The target is a bacterial RNA-binding S4 domain-containing protein: MKIDGEFIKLDSFLKAVNAVSSGGEAKIAIQDGFVIVNGETETRRGRKLRPGDTVEVRGGKRYGVE

The starting binder is a nanobody: QLQLQESGPGLVKPSETLSLTCTVSGGSSSISYILRSWIRQPPGKGLEWIGHIDNSESTDYNPSLENRVTISVDTSKNQFSLKLSSVTAADTAVYYCARRDQYEGSDPLSFYRGQGTLVTVSS

Structure prediction before any mutation:
């Protein structure tokens, strides 16, 4: 997914790629350990993602930040 | 609709094993993928992911805990469990179970978290 700024927050990214339907679901998904950033579980919903980062929902899709 | 409830002893002695069960109700058997997770929140601190188990019983654990953690599933009772061995006071926390479901062709995914249960490690 291409981004318009220097970064996008992880919770916003999950909404933008339609992995979740709301900010509340993004928060649950991230805080409960279902999201991987650059091969490591990320529990901070405000994690800044930059071009070159990868995001994976466990058992789901993998996304690149561009 | 789908509900999760944690159960187990609220008090555990140091060096013993913390054991919790998550009972799932209201779910559907037509789900193609189920991922079950345990999380905890120590008093005054952030949430910490403990690990998860999928419907193939494949597990993944937080590296900081992996040598002390076992997560298992009992599908006959619609339950999954956490065992954390050799506990210390640092393991005192509110423990939550959580679940992610995927139906074929569904997008976005469904996420659920239980209400949480306090487990205190004290002598």
């Amino acid at each position: 997914m291409k981004i318009d700024g220097e970064f996008i927050k992880l919770d916003s990214f999950l909404k933008a790629v339609n992995a979740v339907s709301s900010g509340g679901e993004a928060k649950i998904a991230i805080q409960d350990g279902f999201v991987i950033v650059n091969g490591e579980t990320e529990t901070r919903r405000g994690r800044k993602l930059r071009p070159g980062d990868t995001v994976e929902v466990r058992g789901g899709k993998r996304y690149g930040v561009e | 609709q789908l509900q999760l409830q944690e159960s187990g002893p609220g008090l555990v002695k140091p060096s013993e094993t913390l054991s919790l069960t998550c009972t799932v109700s209201g779910g559907s058997s037509s789900i193609s993928y189920i991922l079950r997770s345990w999380i905890r929140q120590p008093p005054g601190k952030g949430l910490e992911w403990i690990g998860h188990i999928d419907n193939s019983e494949s597990t993944d654990y937080n590296p900081s805990l992996e040598n002390r953690v076992t997560i298992s599933v009992d599908t006959s009772k619609n339950q999954f469990s956490l065992k954390l061995s050799s506990v210390t006071a640092a393991d005192t926390a509110v423990y939550y179970c959580a679940r992610r479901d995927q139906y074929e062709g569904s997008d976005p995914l469904s996420f659920y978290r239980g209400q949480g249960t306090l487990v205190t490690v004290s002598s």

The site combines a nonpolar patch of the target (Val20, Ile28, Ala29, Phe34 and Val57) with charged Asp32 and loops around Ala19 and Arg58. The nanobody meets it with all three of its CDR loops and several framework residues. Numbering is sequential along each chain and follows no antibody scheme.

Every structure and outcome here is computed, and none is measured. Each candidate is compared with the parent, the best design so far, and its mutations carry forward only if it becomes the new parent.

Is Y33S+H52D+A98F+L109K a gain, a loss or neutral for binding? A predicted loss. In the parent, binder Tyr33 rests against target Gly59, His52 against target Arg58, and Ala98 against target Asp32 and Phe34. Binder Leu109 touches target Val57 and forms a backbone hydrogen bond with target Ala19. The candidate cannot be placed reliably on the target. Crowding at 98 or a charge at 109 could be responsible, but the mutations cannot be separated.

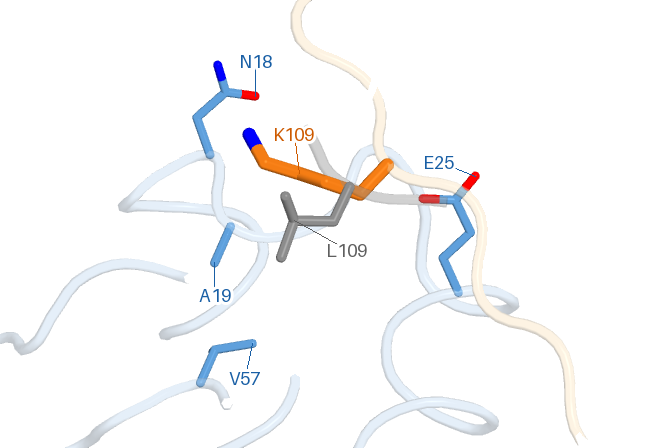
L109K is shown with the old side chain in gray, the new one in orange, and target Asn18, Ala19, Glu25 and Val57 in blue. Each close-up shows one of several predicted models, with close polar atoms joined by dashes; only those that persist from model to model count as bonds in the text.

Might S37N+D107T be expected to bind the target more poorly? Yes, poorer binding is expected. Binder Ser37 hydrogen-bonds to the backbone of target Asp32 and lies against target Phe34, while binder Asp107 only grazes target Asn18 and Lys61. No dependable complex emerges for the candidate. Position 37 is the more engaged, so the larger asparagine is a plausible cause.

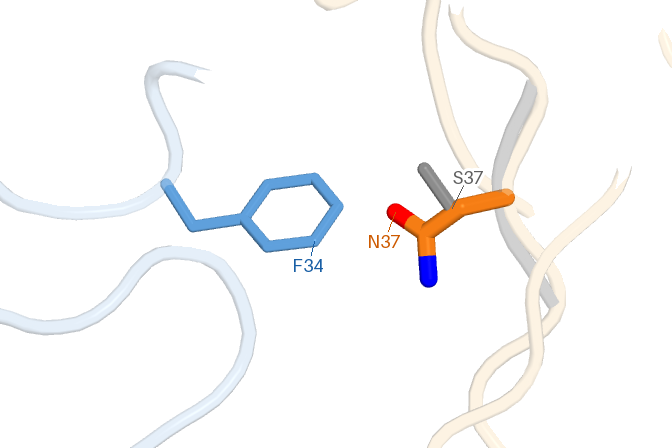
S37N appears with target Phe34, the old binder overlaid on the new pose.

Is Y33E+L35F+R100W+F111W going to bind the target worse? Yes, it is predicted to be worse. Binder Leu35, Arg100 and Phe111 all touch target Phe34, and Tyr33 touches target Gly59. Putting larger rings all around that phenylalanine may overcrowd it, although the candidate's placement is too uncertain to confirm this.

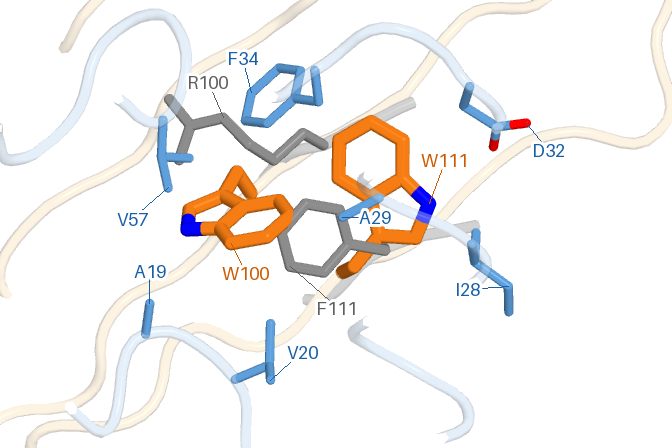
F111W and R100W are drawn with target residues including Val20, Ile28, Phe34 and Val57.

What's the likely effect of I31V+R100M+S106V+D107S? Likely no real change in predicted binding. Binder Met100 gives up arginine's hydrogen bond to the target Arg58 backbone and its contact with target Gly59, but keeps target Phe34 and adds Val57. Binder Ser107 gains a hydrogen bond to the target Asn18 backbone. Binder positions 31 and 106 make no lasting contact before or after, and the other changes may roughly cancel.

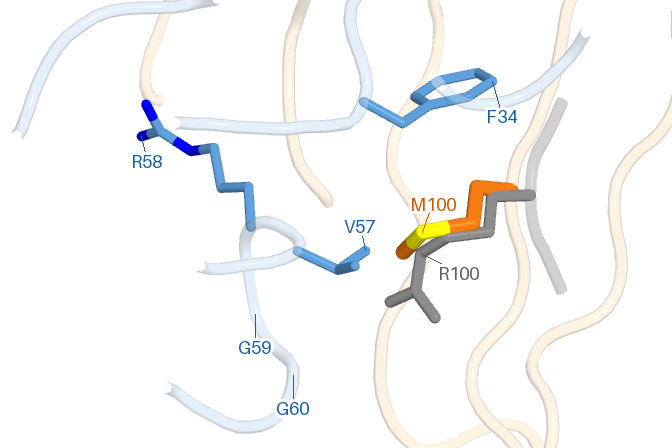
R100M is shown with target Phe34 and Val57 through Gly60.

If R100M+P108A were made, would binding suffer? No, it is predicted to hold steady. Binder Met100 again keeps the contact with target Phe34. Binder Ala108 loses proline's packing against target Val20 and Ser21, while binder Phe111 picks up target Glu25. Neither the arginine's hydrogen bond nor the proline ring seems essential.

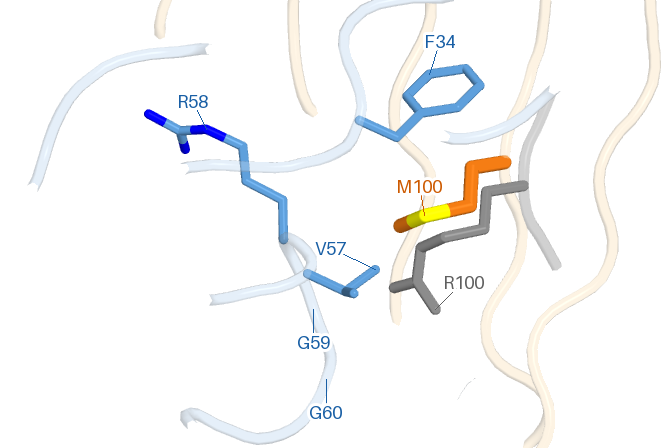
R100M appears beside target Phe34, Val57, Arg58, Gly59 and Gly60.

Does S37I count as a gain, a loss or neutral for binding? A loss, by prediction. Isoleucine removes the hydroxyl that can bond to the target Asp32 backbone and puts a branched side chain beside target Phe34. The candidate finds no convincing bound arrangement. This single mutation suggests that binder position 37 has little room for extra bulk.

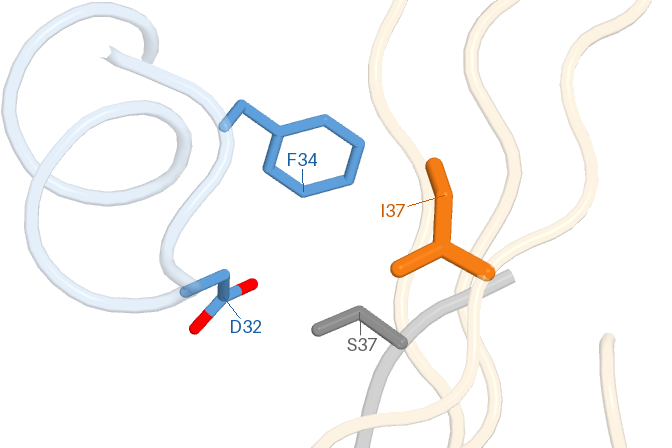
S37I is shown with target Asp32 and Phe34.

Might F111L be expected to bind more poorly? Yes, weaker binding is expected. Binder Phe111 lies across target Val20, Ile28, Ala29 and Phe34, and with leucine there the complex becomes uncertain. Leucine is also nonpolar, so this patch appears to need the reach or flat shape of the ring as well.

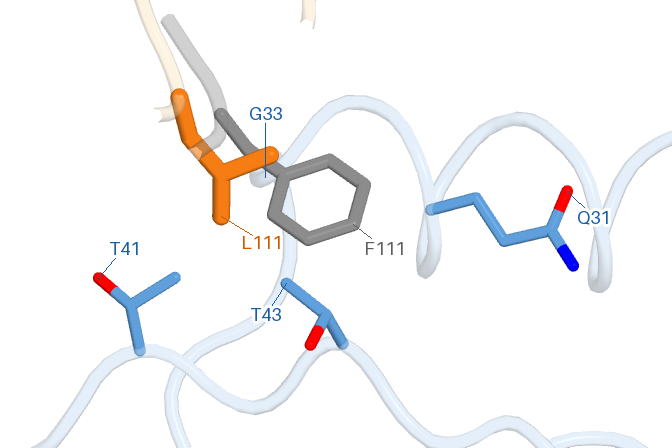
F111L appears with target Gln31, Gly33, Thr41 and Thr43, the old binder overlaid on the new pose.

Is R100M+S106V+D107P+P108A going to bind worse? No, about equally in the prediction. Binder Met100 retains target Phe34, Val106 and Pro107 have no stable partner, and Ala108 only brushes target Ser21. Tolerance of so much change suggests that binder positions 106 to 108 contribute little in the starting design, which is still the parent.

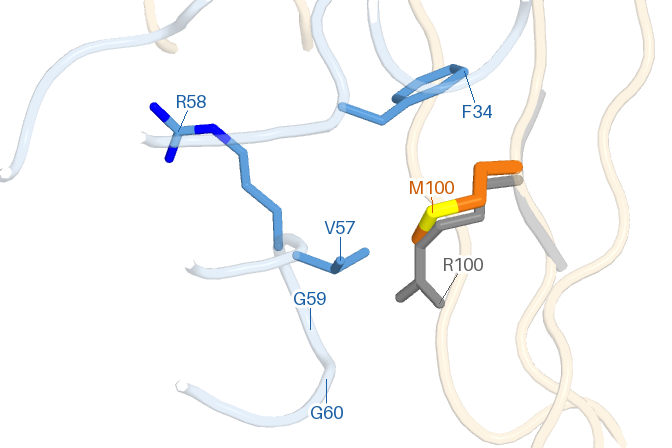
R100M is drawn alongside target Phe34 and the stretch from Val57 to Gly60.

What's the likely effect of E57R+R100M+D107Q+L109Y? A large predicted gain in binding, and this candidate becomes the parent. Where aspartate hardly reached the target, binder Gln107 hydrogen-bonds to the target's Val17 backbone and Tyr63 and lies against its Asn18 and Lys61. Binder Tyr109 keeps the backbone bond to target Ala19 and the contact with Val57, adds packing against target Ala19 and Gly60, and hydrogen-bonds to the target Lys61 backbone.

Binder Pro108 also gains target Asn18, Met100 stays on target Phe34, and binder Arg57 makes no steady contact. The longer side chains at 107 and 109, with their polar tips, offer the likeliest explanation, though neither is tested alone.

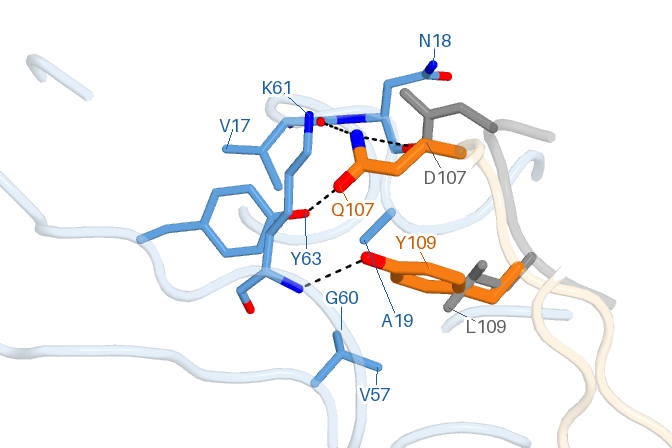
L109Y and D107Q are shown with target Val17, Asn18, Ala19, Val57, Gly60, Lys61 and Tyr63.

If P108S were made, would binding suffer? Yes, predicted binding suffers. Binder Pro108 touches target Asn18 and Val20, whereas serine touches target Ala19. Next door, binder Gln107 loses its bond to target Val17 and its packing with target Asn18 and Lys61. A polar hydroxyl may suit this spot poorly and shift the loop.

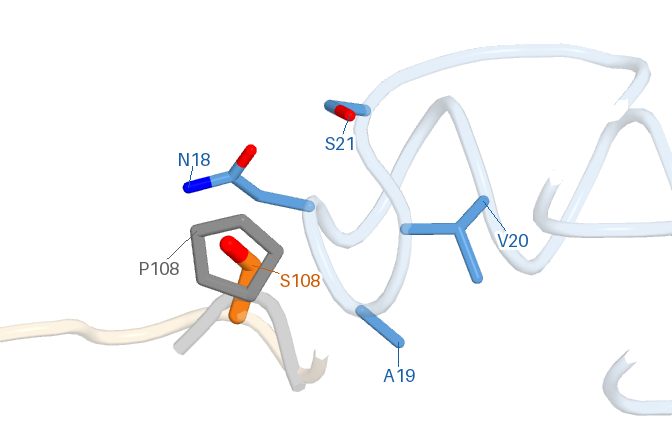
P108S appears with target Asn18, Ala19, Val20 and Ser21.

Is H52N+Q102Y a gain, a loss or neutral for binding? A large predicted loss. Binder His52 both rests against and hydrogen-bonds to target Arg58, while binder Gln102 skims target Gly59 and Gly60. The candidate has no trustworthy bound structure. Asparagine may support the arginine less well than a ring does, or tyrosine may crowd the target loop.

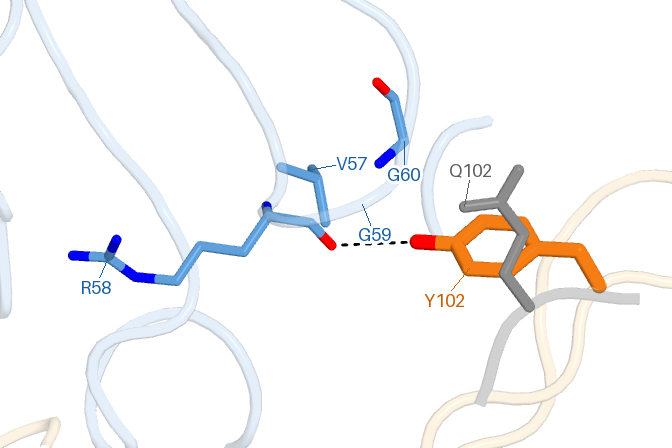
Q102Y is shown with target Val57, Arg58, Gly59 and Gly60.

Might F111W be expected to bind more poorly? Yes, poorer binding is expected. Tryptophan keeps phenylalanine's contacts with target Val20, Ala29 and Phe34, adds Glu25, Ile28 and Val57, and hydrogen-bonds to the target Ala19 backbone. These contacts do not explain the loss. The larger ring may fit only with strain, and touching more of the target need not mean fitting it better.

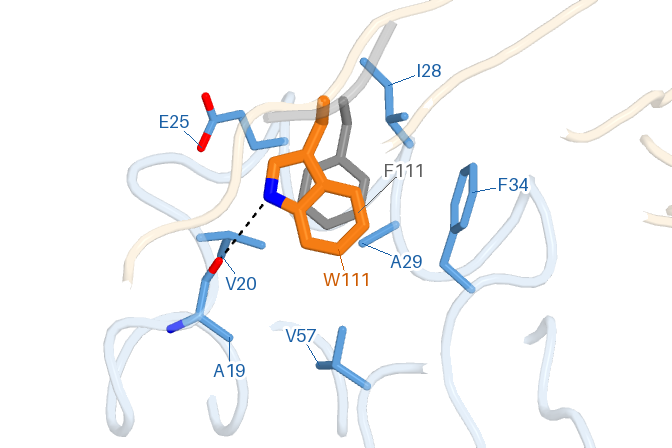
F111W is drawn among target Ala19, Val20, Glu25, Ile28, Ala29, Phe34 and Val57.

Is P108A going to bind worse? No, it is predicted to bind better, and it becomes the parent. Binder Ala108 keeps target Val20 and lets go of Asn18. Elsewhere, binder Tyr33 gains a hydrogen bond to the target Gly59 backbone, Leu47 meets target Asp32, and Trp49 meets target Arg58. Binder Leu35 loses its packing with target Phe34 and Arg58, and Ser37 loses its bond to target Asp32.

A small nonpolar side chain may let the whole interface resettle. The same mutation appeared in neutral combinations earlier, so its value may depend on its neighbours.

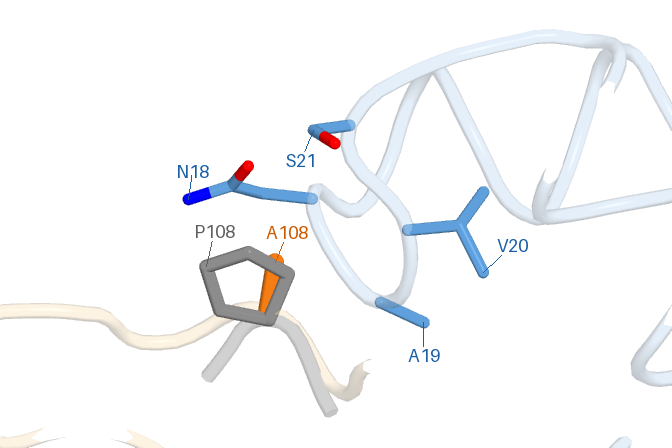
P108A is shown beside target Asn18 through Ser21.

What's the likely effect of L35Y+A108E+Y109E+F111L? A large loss in predicted binding. In the parent, binder Ala108 touches target Val20, Tyr109 touches target Val57, and Phe111 covers much of the nonpolar patch, while Leu35 is only lightly engaged. The candidate does not settle reliably on the target. Glutamates are probably costly to bury here, and F111L has already fared poorly alone.

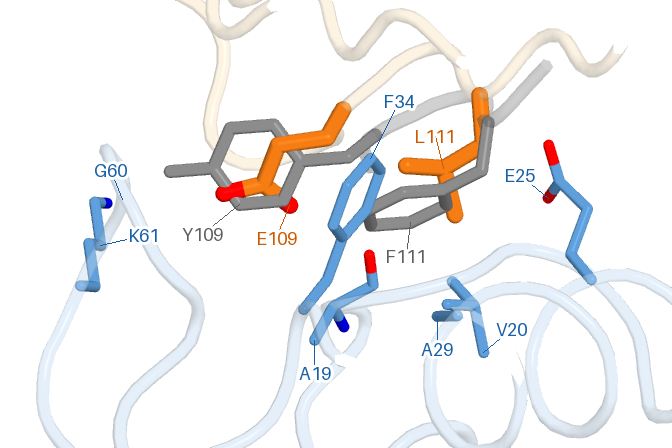
F111L and Y109E appear with target residues including Ala19, Val20, Phe34 and Lys61.

If Y33T+S37W were made, would binding suffer? Yes, it is predicted to suffer greatly. Binder Thr33 loses tyrosine's bond to the target Gly59 backbone. Binder Trp37 still touches target Phe34, but binder Ala98 and Met100 no longer do, and binder Leu47 leaves target Asp32. New contacts at binder positions 35, 108 and 109 do not compensate. Tryptophan may wedge the surfaces apart, consistent with the other enlargements at 37, though Y33T could share the blame.

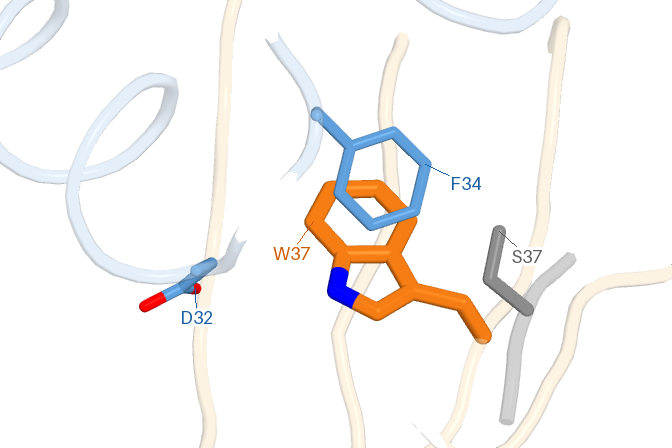
S37W is drawn with target Asp32 and Phe34.

Does S106V+Q107P count as a gain, a loss or neutral for binding? A large predicted loss. Binder Gln107 hydrogen-bonds to target Lys61 in this parent, whereas proline merely grazes target Asn18. Binder position 106 stays out of steady contact, but packing shifts elsewhere, with binder Leu47 leaving target Asp32 and Phe111 leaving target Val57. Proline was tolerated in a combination that replaced Asp107, so the cost here probably lies in losing glutamine.

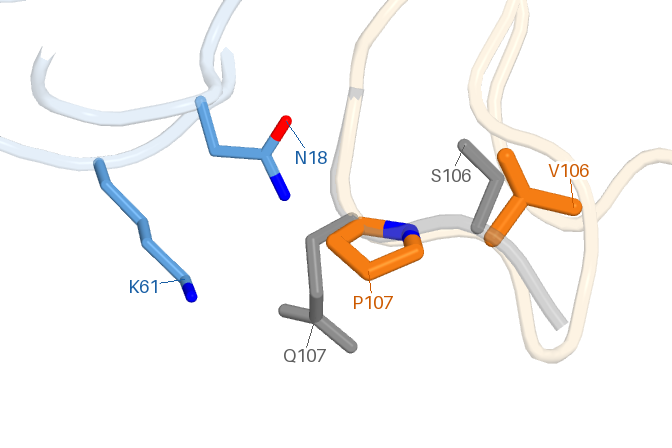
Q107P and S106V are shown with target Asn18 and Lys61.

Might S106V+S110T be expected to bind more poorly? No, better binding is expected, and this becomes the parent. Binder Val106 has no lasting target contact, and Thr110 brushes target Glu25 just as serine did, so their own contacts do not explain the gain. Farther away, binder Leu35 now lies against target Phe34, Arg58 and Gly59, while Phe111 loses target Val57. The branched side chains may act indirectly by shaping CDR3, but neither can be credited alone.

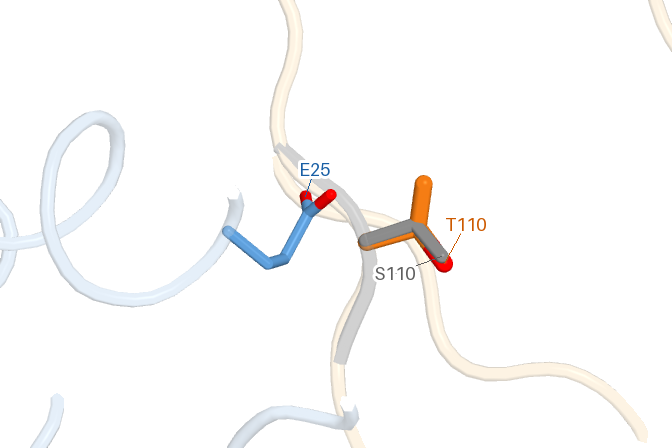
S110T appears with target Glu25.

Is T110Y+F111Y going to bind worse? Yes, it is predicted to be far worse. Binder Tyr110 reaches target Ser21, but Tyr111 keeps only target Ala29 and Phe34, losing the packing with Glu25 and Ile28 and the backbone hydrogen bond to Glu25. Binder Leu35 and Met100 both leave target Phe34, and Leu35 also leaves target Arg58. A hydroxyl may be unwelcome in the nonpolar patch, or the bulk at 110 may displace the loop.

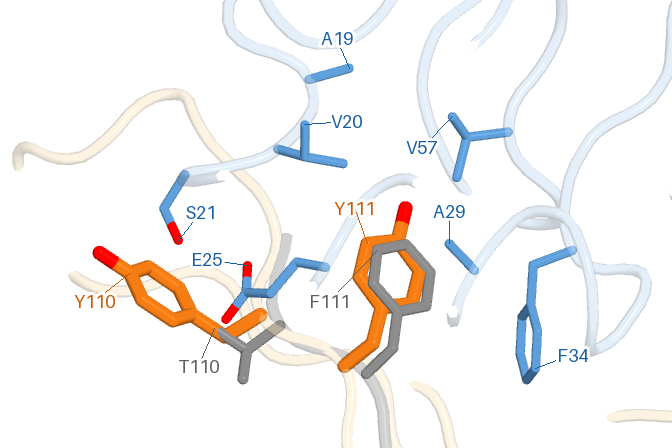
F111Y and T110Y are drawn with target residues including Ser21, Glu25, Ala29 and Phe34.

The best design overall carries E57R+R100M+S106V+D107Q+P108A+L109Y+S110T. Its interface is confidently modelled, and it is predicted to bind far better than the start.

Its sequence is: QLQLQESGPGLVKPSETLSLTCTVSGGSSSISYILRSWIRQPPGKGLEWIGHIDNSRSTDYNPSLENRVTISVDTSKNQFSLKLSSVTAADTAVYYCARMDQYEGVQAYTFYRGQGTLVTVSS

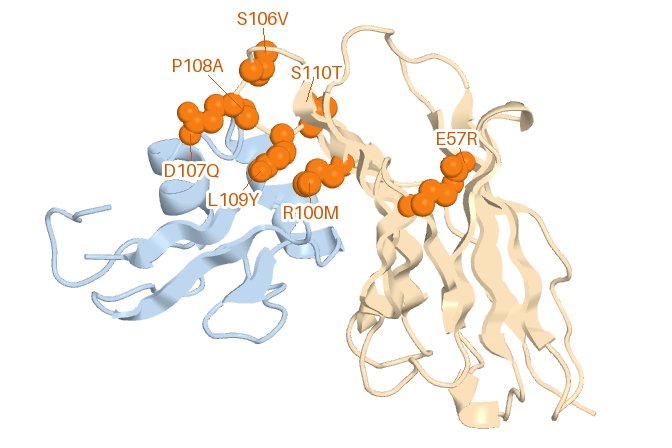
The whole final complex shows the target in pale blue and the binder in pale orange, with side chains that differ from the start as orange spheres.

Against this target, the predictions favor a binder whose CDR3 covers the nonpolar patch and hydrogen-bonds to the backbone beside it. Phenylalanine suits binder position 111, against target Glu25, Ile28, Ala29 and Phe34. Glutamine at 107 and tyrosine at 109, introduced together, reach the backbones of target Val17 and Lys61. Between them, alanine at 108 does better than proline or serine, and the binder backbone at 108 and 109 pairs with that of target Asn18 and Ala19. Binder Val106 and Thr110 help as a pair, apparently indirectly.

Around target Phe34, the favored arrangement has small side chains at binder positions 37 and 98, with Leu35 and Met100 alongside. Binder Trp49 and His52 support target Arg58, and binder Arg113 forms a salt bridge with target Asp32. The predictions argue against enlarging binder position 37, putting serine at 108, or replacing Phe111 with anything tried here. With less certainty, because the mutations came in groups, they also argue against charges at 108 or 109 and against giving up His52 or Gln107.